User: How can a binder cover a largely helical surface where charged and hydrophobic side chains lie side by side, without burying charges unpaired? The target is a MAGE domain-containing protein from Paenibacillus, possibly a single domain of it.

Target: MEQEPTSEPSARLAGAAAGESAFRVPGTLGLQDQALIKEFILLPILLTVLERNRIKIESSTMKLKAAYLEMLDKVMKTVHTDLTAVRRQLRRRGVQVYLETKDEEGIRHLYVYQGYSDRVFLRWVFVEAELRIRFAAYFGYEIH

Starting nanobody: EVQLVESGGGLVQAGGSLRLSCVASGITFSSSIMAWYRQPPGNERDWVATIGSARKLYADSVKGRFTVSRDNAKNTLYLQMNSLEPEDTATYYCWDTRNEIWGQGTLVTVSS

Reply: It has to match both shape and chemistry. All structures and outcomes here are computed, not measured. Numbering runs sequentially along each chain, rather than by an antibody scheme.

User: What comes of mutating the binder's leucine 57 to isoleucine and tyrosine 58 to phenylalanine in CDR2, with isoleucine 101 to phenylalanine in CDR3?

Reply: This candidate ranks worse than the start, which remains the baseline. The model cannot place either reliably on the target, so contacts offer no explanation.

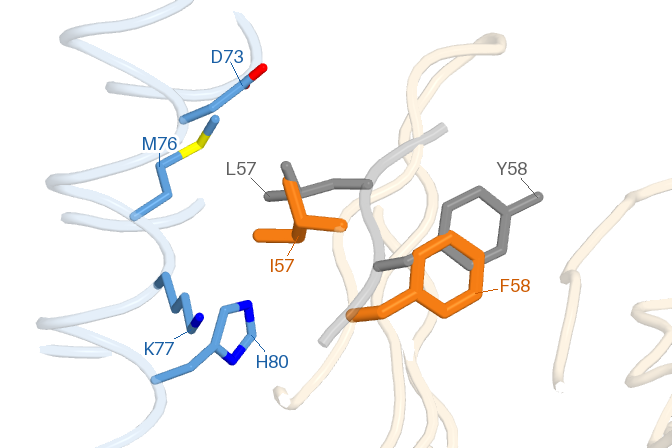
Leucine 57 to isoleucine and tyrosine 58 to phenylalanine, with old side chains gray, new ones orange, and target Asp73, Met76, Lys77 and His80 blue. Each close-up shows one of several predicted models, with close polar atoms joined by dashes; the description keeps to bonds found in a majority of the models.

User: And arginine 98 to glycine, glutamate 100 to serine and isoleucine 101 to proline?

Reply: The trio scores below the baseline. CDR3 sheds charged side chains, and the placement stays uncertain.

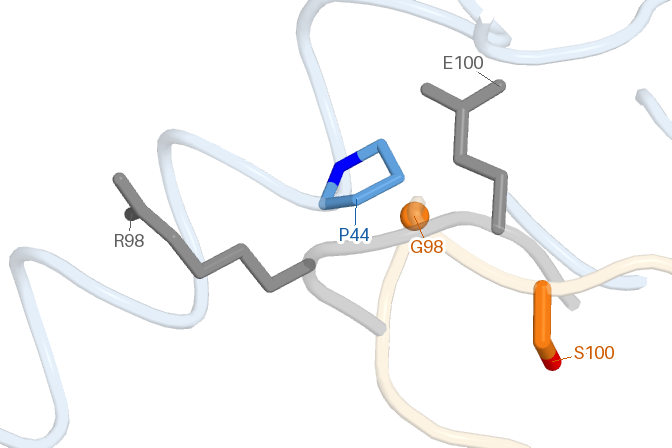
Arginine 98 to glycine and glutamate 100 to serine near target Pro44, old binder overlaid on the new pose.

User: Leucine 57 to proline alone?

Reply: It is computed to be unfavorable. Proline restricts the backbone, but no dependable complex shows whether that matters.

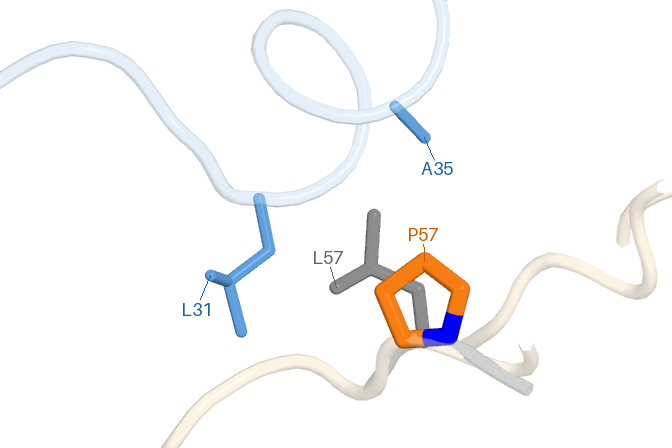
Leucine 57 to proline near target Leu31 and Ala35, old binder overlaid.

User: What about arginine 55 to lysine, leucine 57 to aspartate and tryptophan 95 to phenylalanine?

Reply: This candidate is inferior by the score. It adds an acid to CDR2 and shrinks a CDR3 aromatic, without settling into a clear orientation.

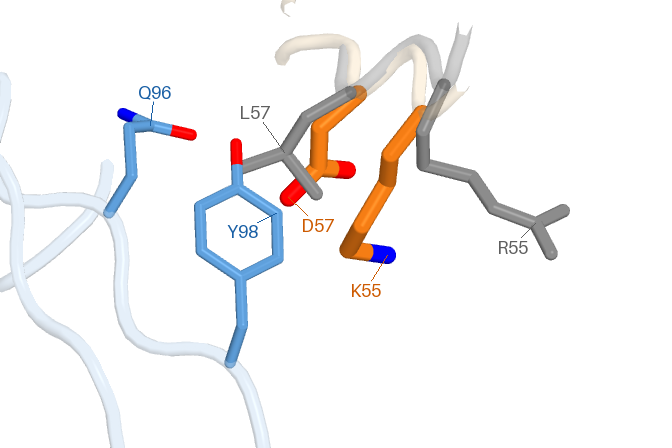
Arginine 55 to lysine and leucine 57 to aspartate near target Gln96 and Tyr98, old binder overlaid.

User: Serine 53 to threonine, tyrosine 58 to lysine and glutamate 100 to valine?

Reply: The result is less likely to bind, by the model. Its position is unresolved too, and no single mutation can be blamed.

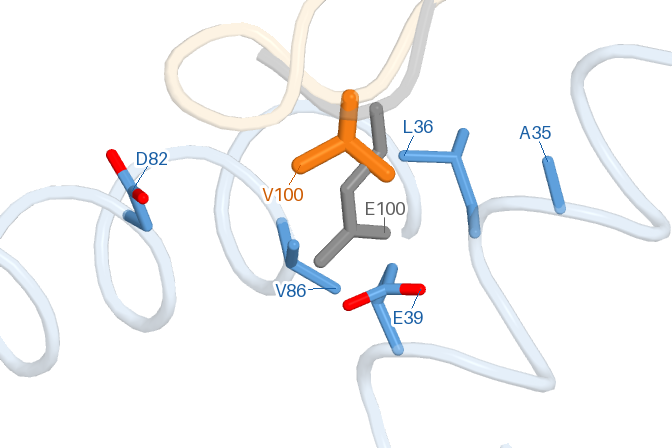
Glutamate 100 to valine near target Leu36, Glu39 and Val86, old binder overlaid.

User: How does arginine 55 to serine fare?

Reply: It ranks far better and becomes the baseline. A credible complex appears, with CDR2's Ser55 hydrogen-bonding to target Glu51 and resting against target Arg54. The long, positive arginine may have crowded or repelled Arg54, and the earlier lysine keeps that charge.

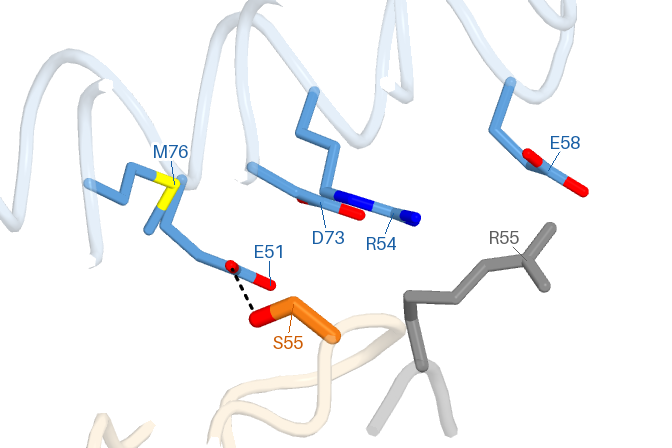
Arginine 55 to serine near target Glu51, Arg54 and Glu58.

User: Threonine 97 to methionine, in CDR3?

Reply: It scores about level and is not kept. Methionine retains threonine's contact with target Pro44 and reaches target Leu47, but binder Trp95 loses target Leu83, perhaps cancelling the gain.

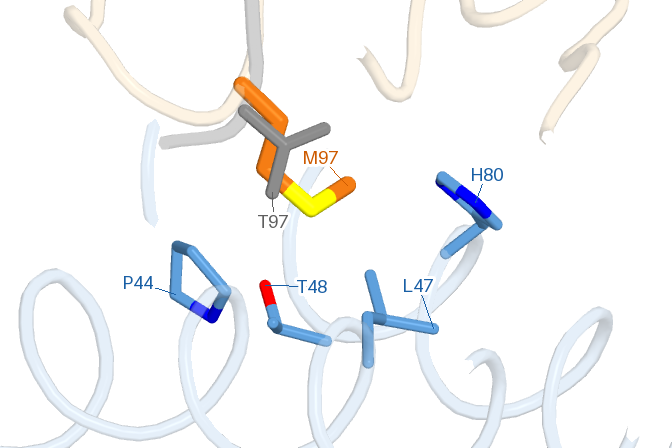
Threonine 97 to methionine near target Pro44 and Leu47.

User: And threonine 97 to asparagine?

Reply: That scores above the baseline and is carried forward. Still lying against target Pro44, Asn97 adds hydrogen bonds to its backbone and to target Thr48. Binder Ile33 shifts from target Thr48 to Leu47, and the backbone of binder Arg45 bonds to target Arg88, while binder Glu44 and Trp95 lose contact with target Arg92 and Pro44, respectively. The amide probably helps by satisfying polar groups that threonine and methionine miss.

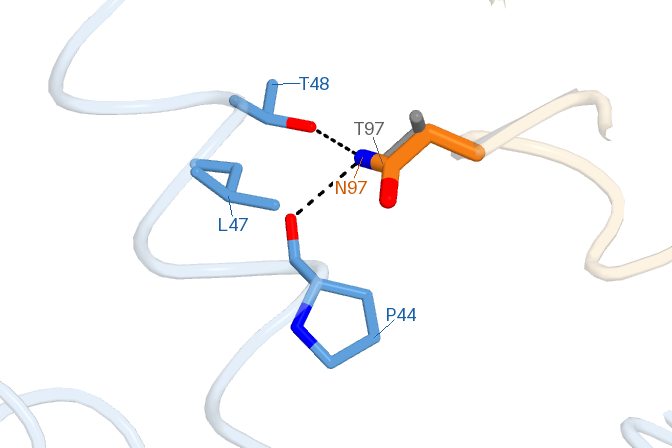
Threonine 97 to asparagine near target Pro44, Leu47 and Thr48.

User: What does isoleucine 33 to tryptophan do in CDR1?

Reply: It ranks about the same, so the baseline stands. Isoleucine touches target Leu47 and Glu51; tryptophan spreads over target Pro44, Leu47, Thr48 and His80, hydrogen-bonding to Thr48 and the Pro44 backbone. Binder Asn97 loses its hold on Pro44, so the ring may largely be displacing an existing interaction.

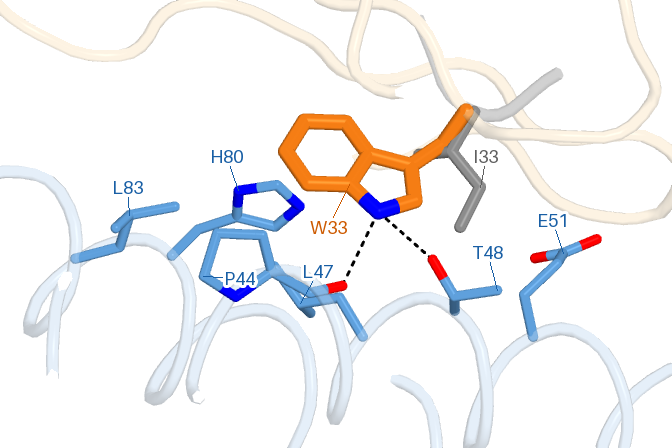
Isoleucine 33 to tryptophan near target Pro44, Leu47, Thr48 and His80.

User: Arginine 98 to aspartate?

Reply: It is computed to be neutral and is dropped. The binder no longer holds a positive charge beside target Arg52 and Lys102, and its backbone hydrogen bond to Lys102 persists. That repulsion apparently costs little.

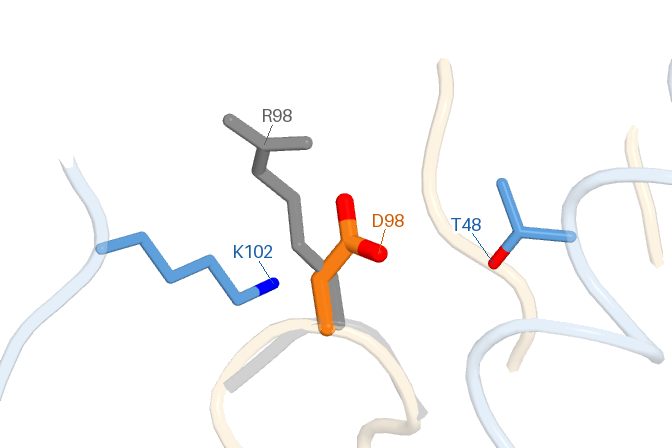
Arginine 98 to aspartate near target Thr48 and Lys102.

User: How about isoleucine 33 to tyrosine?

Reply: This candidate roughly ties with the baseline, which stays. Tyrosine keeps the contacts with target Leu47 and Glu51, adds Met76 and His80, and hydrogen-bonds to His80. These richer contacts do not explain the flat result.

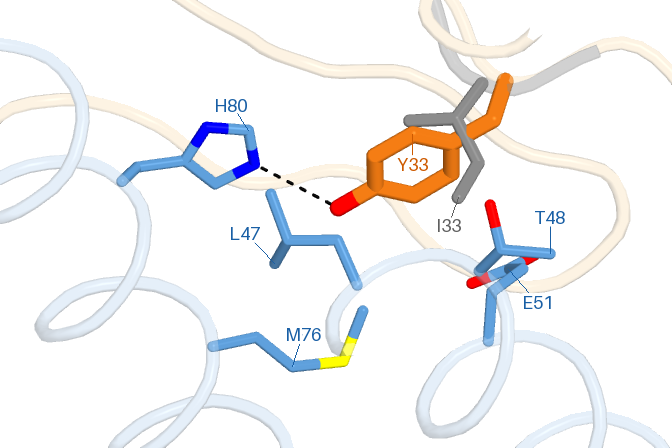
Isoleucine 33 to tyrosine near target Leu47, Glu51, Met76 and His80.

User: Serine 53 to arginine, in CDR2?

Reply: The ranking hardly moves, and serine stays. Both residues lie against target Ile55 and bond to target Glu51 through their backbone, suggesting the side chain matters little.

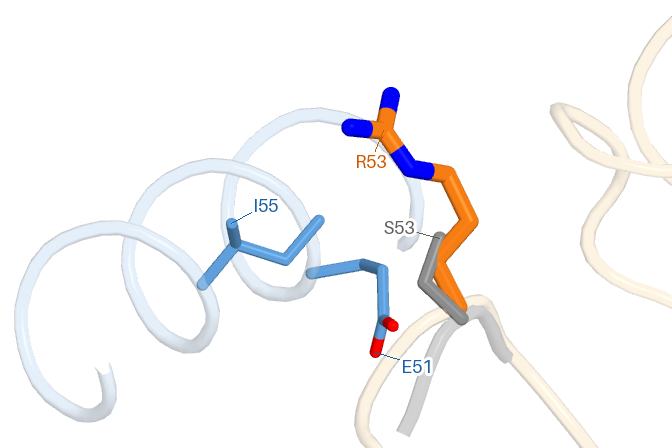
Serine 53 to arginine near target Glu51 and Ile55.

User: What if isoleucine 33 to tyrosine comes with alanine 54 to serine and glutamate 100 to aspartate?

Reply: The combination is superior by the score and becomes the baseline. Tyr33 repeats its earlier contacts. In CDR2, Ala54 only grazes the target, whereas Ser54 hydrogen-bonds to target Arg54 and Glu58, bonds through its backbone to target Glu51 and Arg54, and nestles against target Ile55. In CDR3, Glu100's packing with target Leu99 and His109 goes, along with its hydrogen bond to His109, leaving the shorter Asp100 at the fringe. Since tyrosine alone is neutral, the serine's network plausibly contributes, but no candidate isolates it.

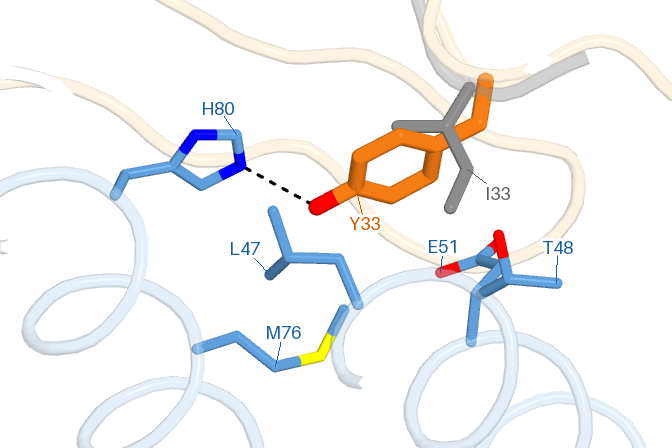
Isoleucine 33 to tyrosine near target Leu47, Thr48, Glu51, Met76 and His80.

User: Arginine 98 to glutamine?

Reply: It scores on a par with the baseline, and arginine is retained. As with aspartate, the backbone bond to target Lys102 survives, which may explain the tolerance.

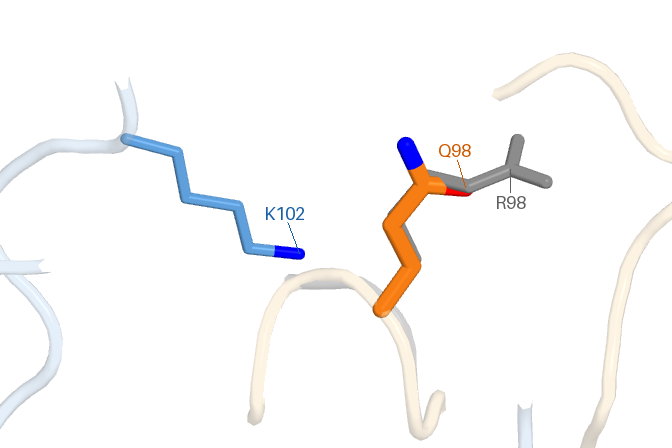
Arginine 98 to glutamine near target Lys102.

User: Aspartate 100 to isoleucine?

Reply: It ranks far worse and is discarded. Aspartate merely skims target Phe40, Arg87 and Val97, while isoleucine presses against target Phe40, Pro44 and Leu99. Added packing does not account for the drop, though losing an acid near target Arg87 might contribute.

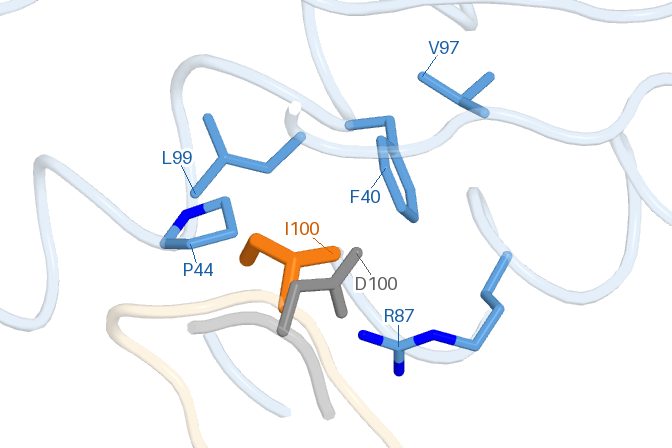
Aspartate 100 to isoleucine near target Phe40, Pro44, Arg87 and Leu99.

User: And serine 54 to aspartate?

Reply: That candidate is less likely to bind, by the model, so serine stays. The position loses its hydrogen bonds and touches only target Glu58, while binder Ser55 loses its backbone bond to target Glu51. Those glutamates probably repel the new acid.

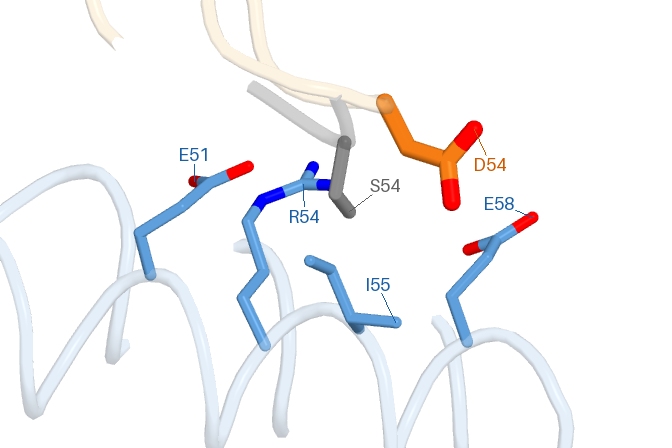
Serine 54 to aspartate near target Glu51, Arg54, Ile55 and Glu58.

User: Which design is best overall?

Reply: The one combining isoleucine 33 to tyrosine, alanine 54 to serine, arginine 55 to serine, threonine 97 to asparagine and glutamate 100 to aspartate. It ranks far better than the start, with a confidently predicted interface.

Final nanobody: EVQLVESGGGLVQAGGSLRLSCVASGITFSSSYMAWYRQPPGNERDWVATIGSSSKLYADSVKGRFTVSRDNAKNTLYLQMNSLEPEDTATYYCWDNRNDIWGQGTLVTVSS

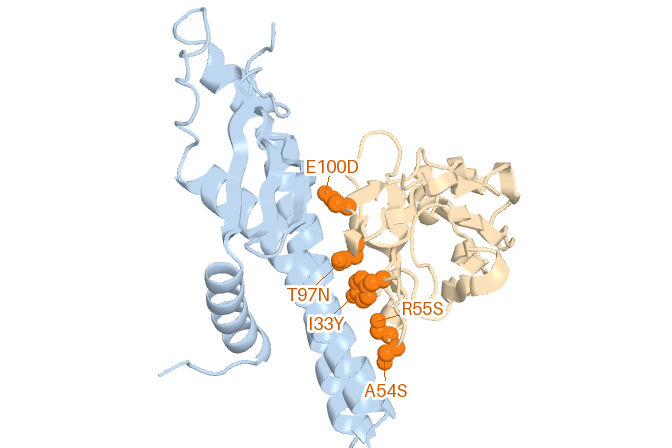
The final complex, target pale blue and binder pale orange, with side chains that differ from the start as orange spheres.

User: What does this target want from a binder?

Reply: The predictions favor small hydroxyl side chains at binder positions 54 and 55, facing target Glu51, Arg54 and Glu58, and an amide at 97, bonding to target Pro44 and Thr48. Position 33 covers target Leu47 with either isoleucine or an aromatic, while 53 and 98 bond through their backbones and tolerate the single substitutions tried.

Unchanged binder residues complete the modelled interface. Glu44, Asp46 and Asp60 form salt bridges with target Arg92, Arg88 and Lys77, respectively. Binder Tyr37, Trp95 and Trp102 surround target Arg87, binder Trp47 and Thr50 meet target His80, and binder Leu57 covers target Asp73 and Met76.

The predictions argue against arginine at binder position 55, aspartate at 54 and isoleucine at 100. They favor well-placed polar groups over extra hydrophobic bulk.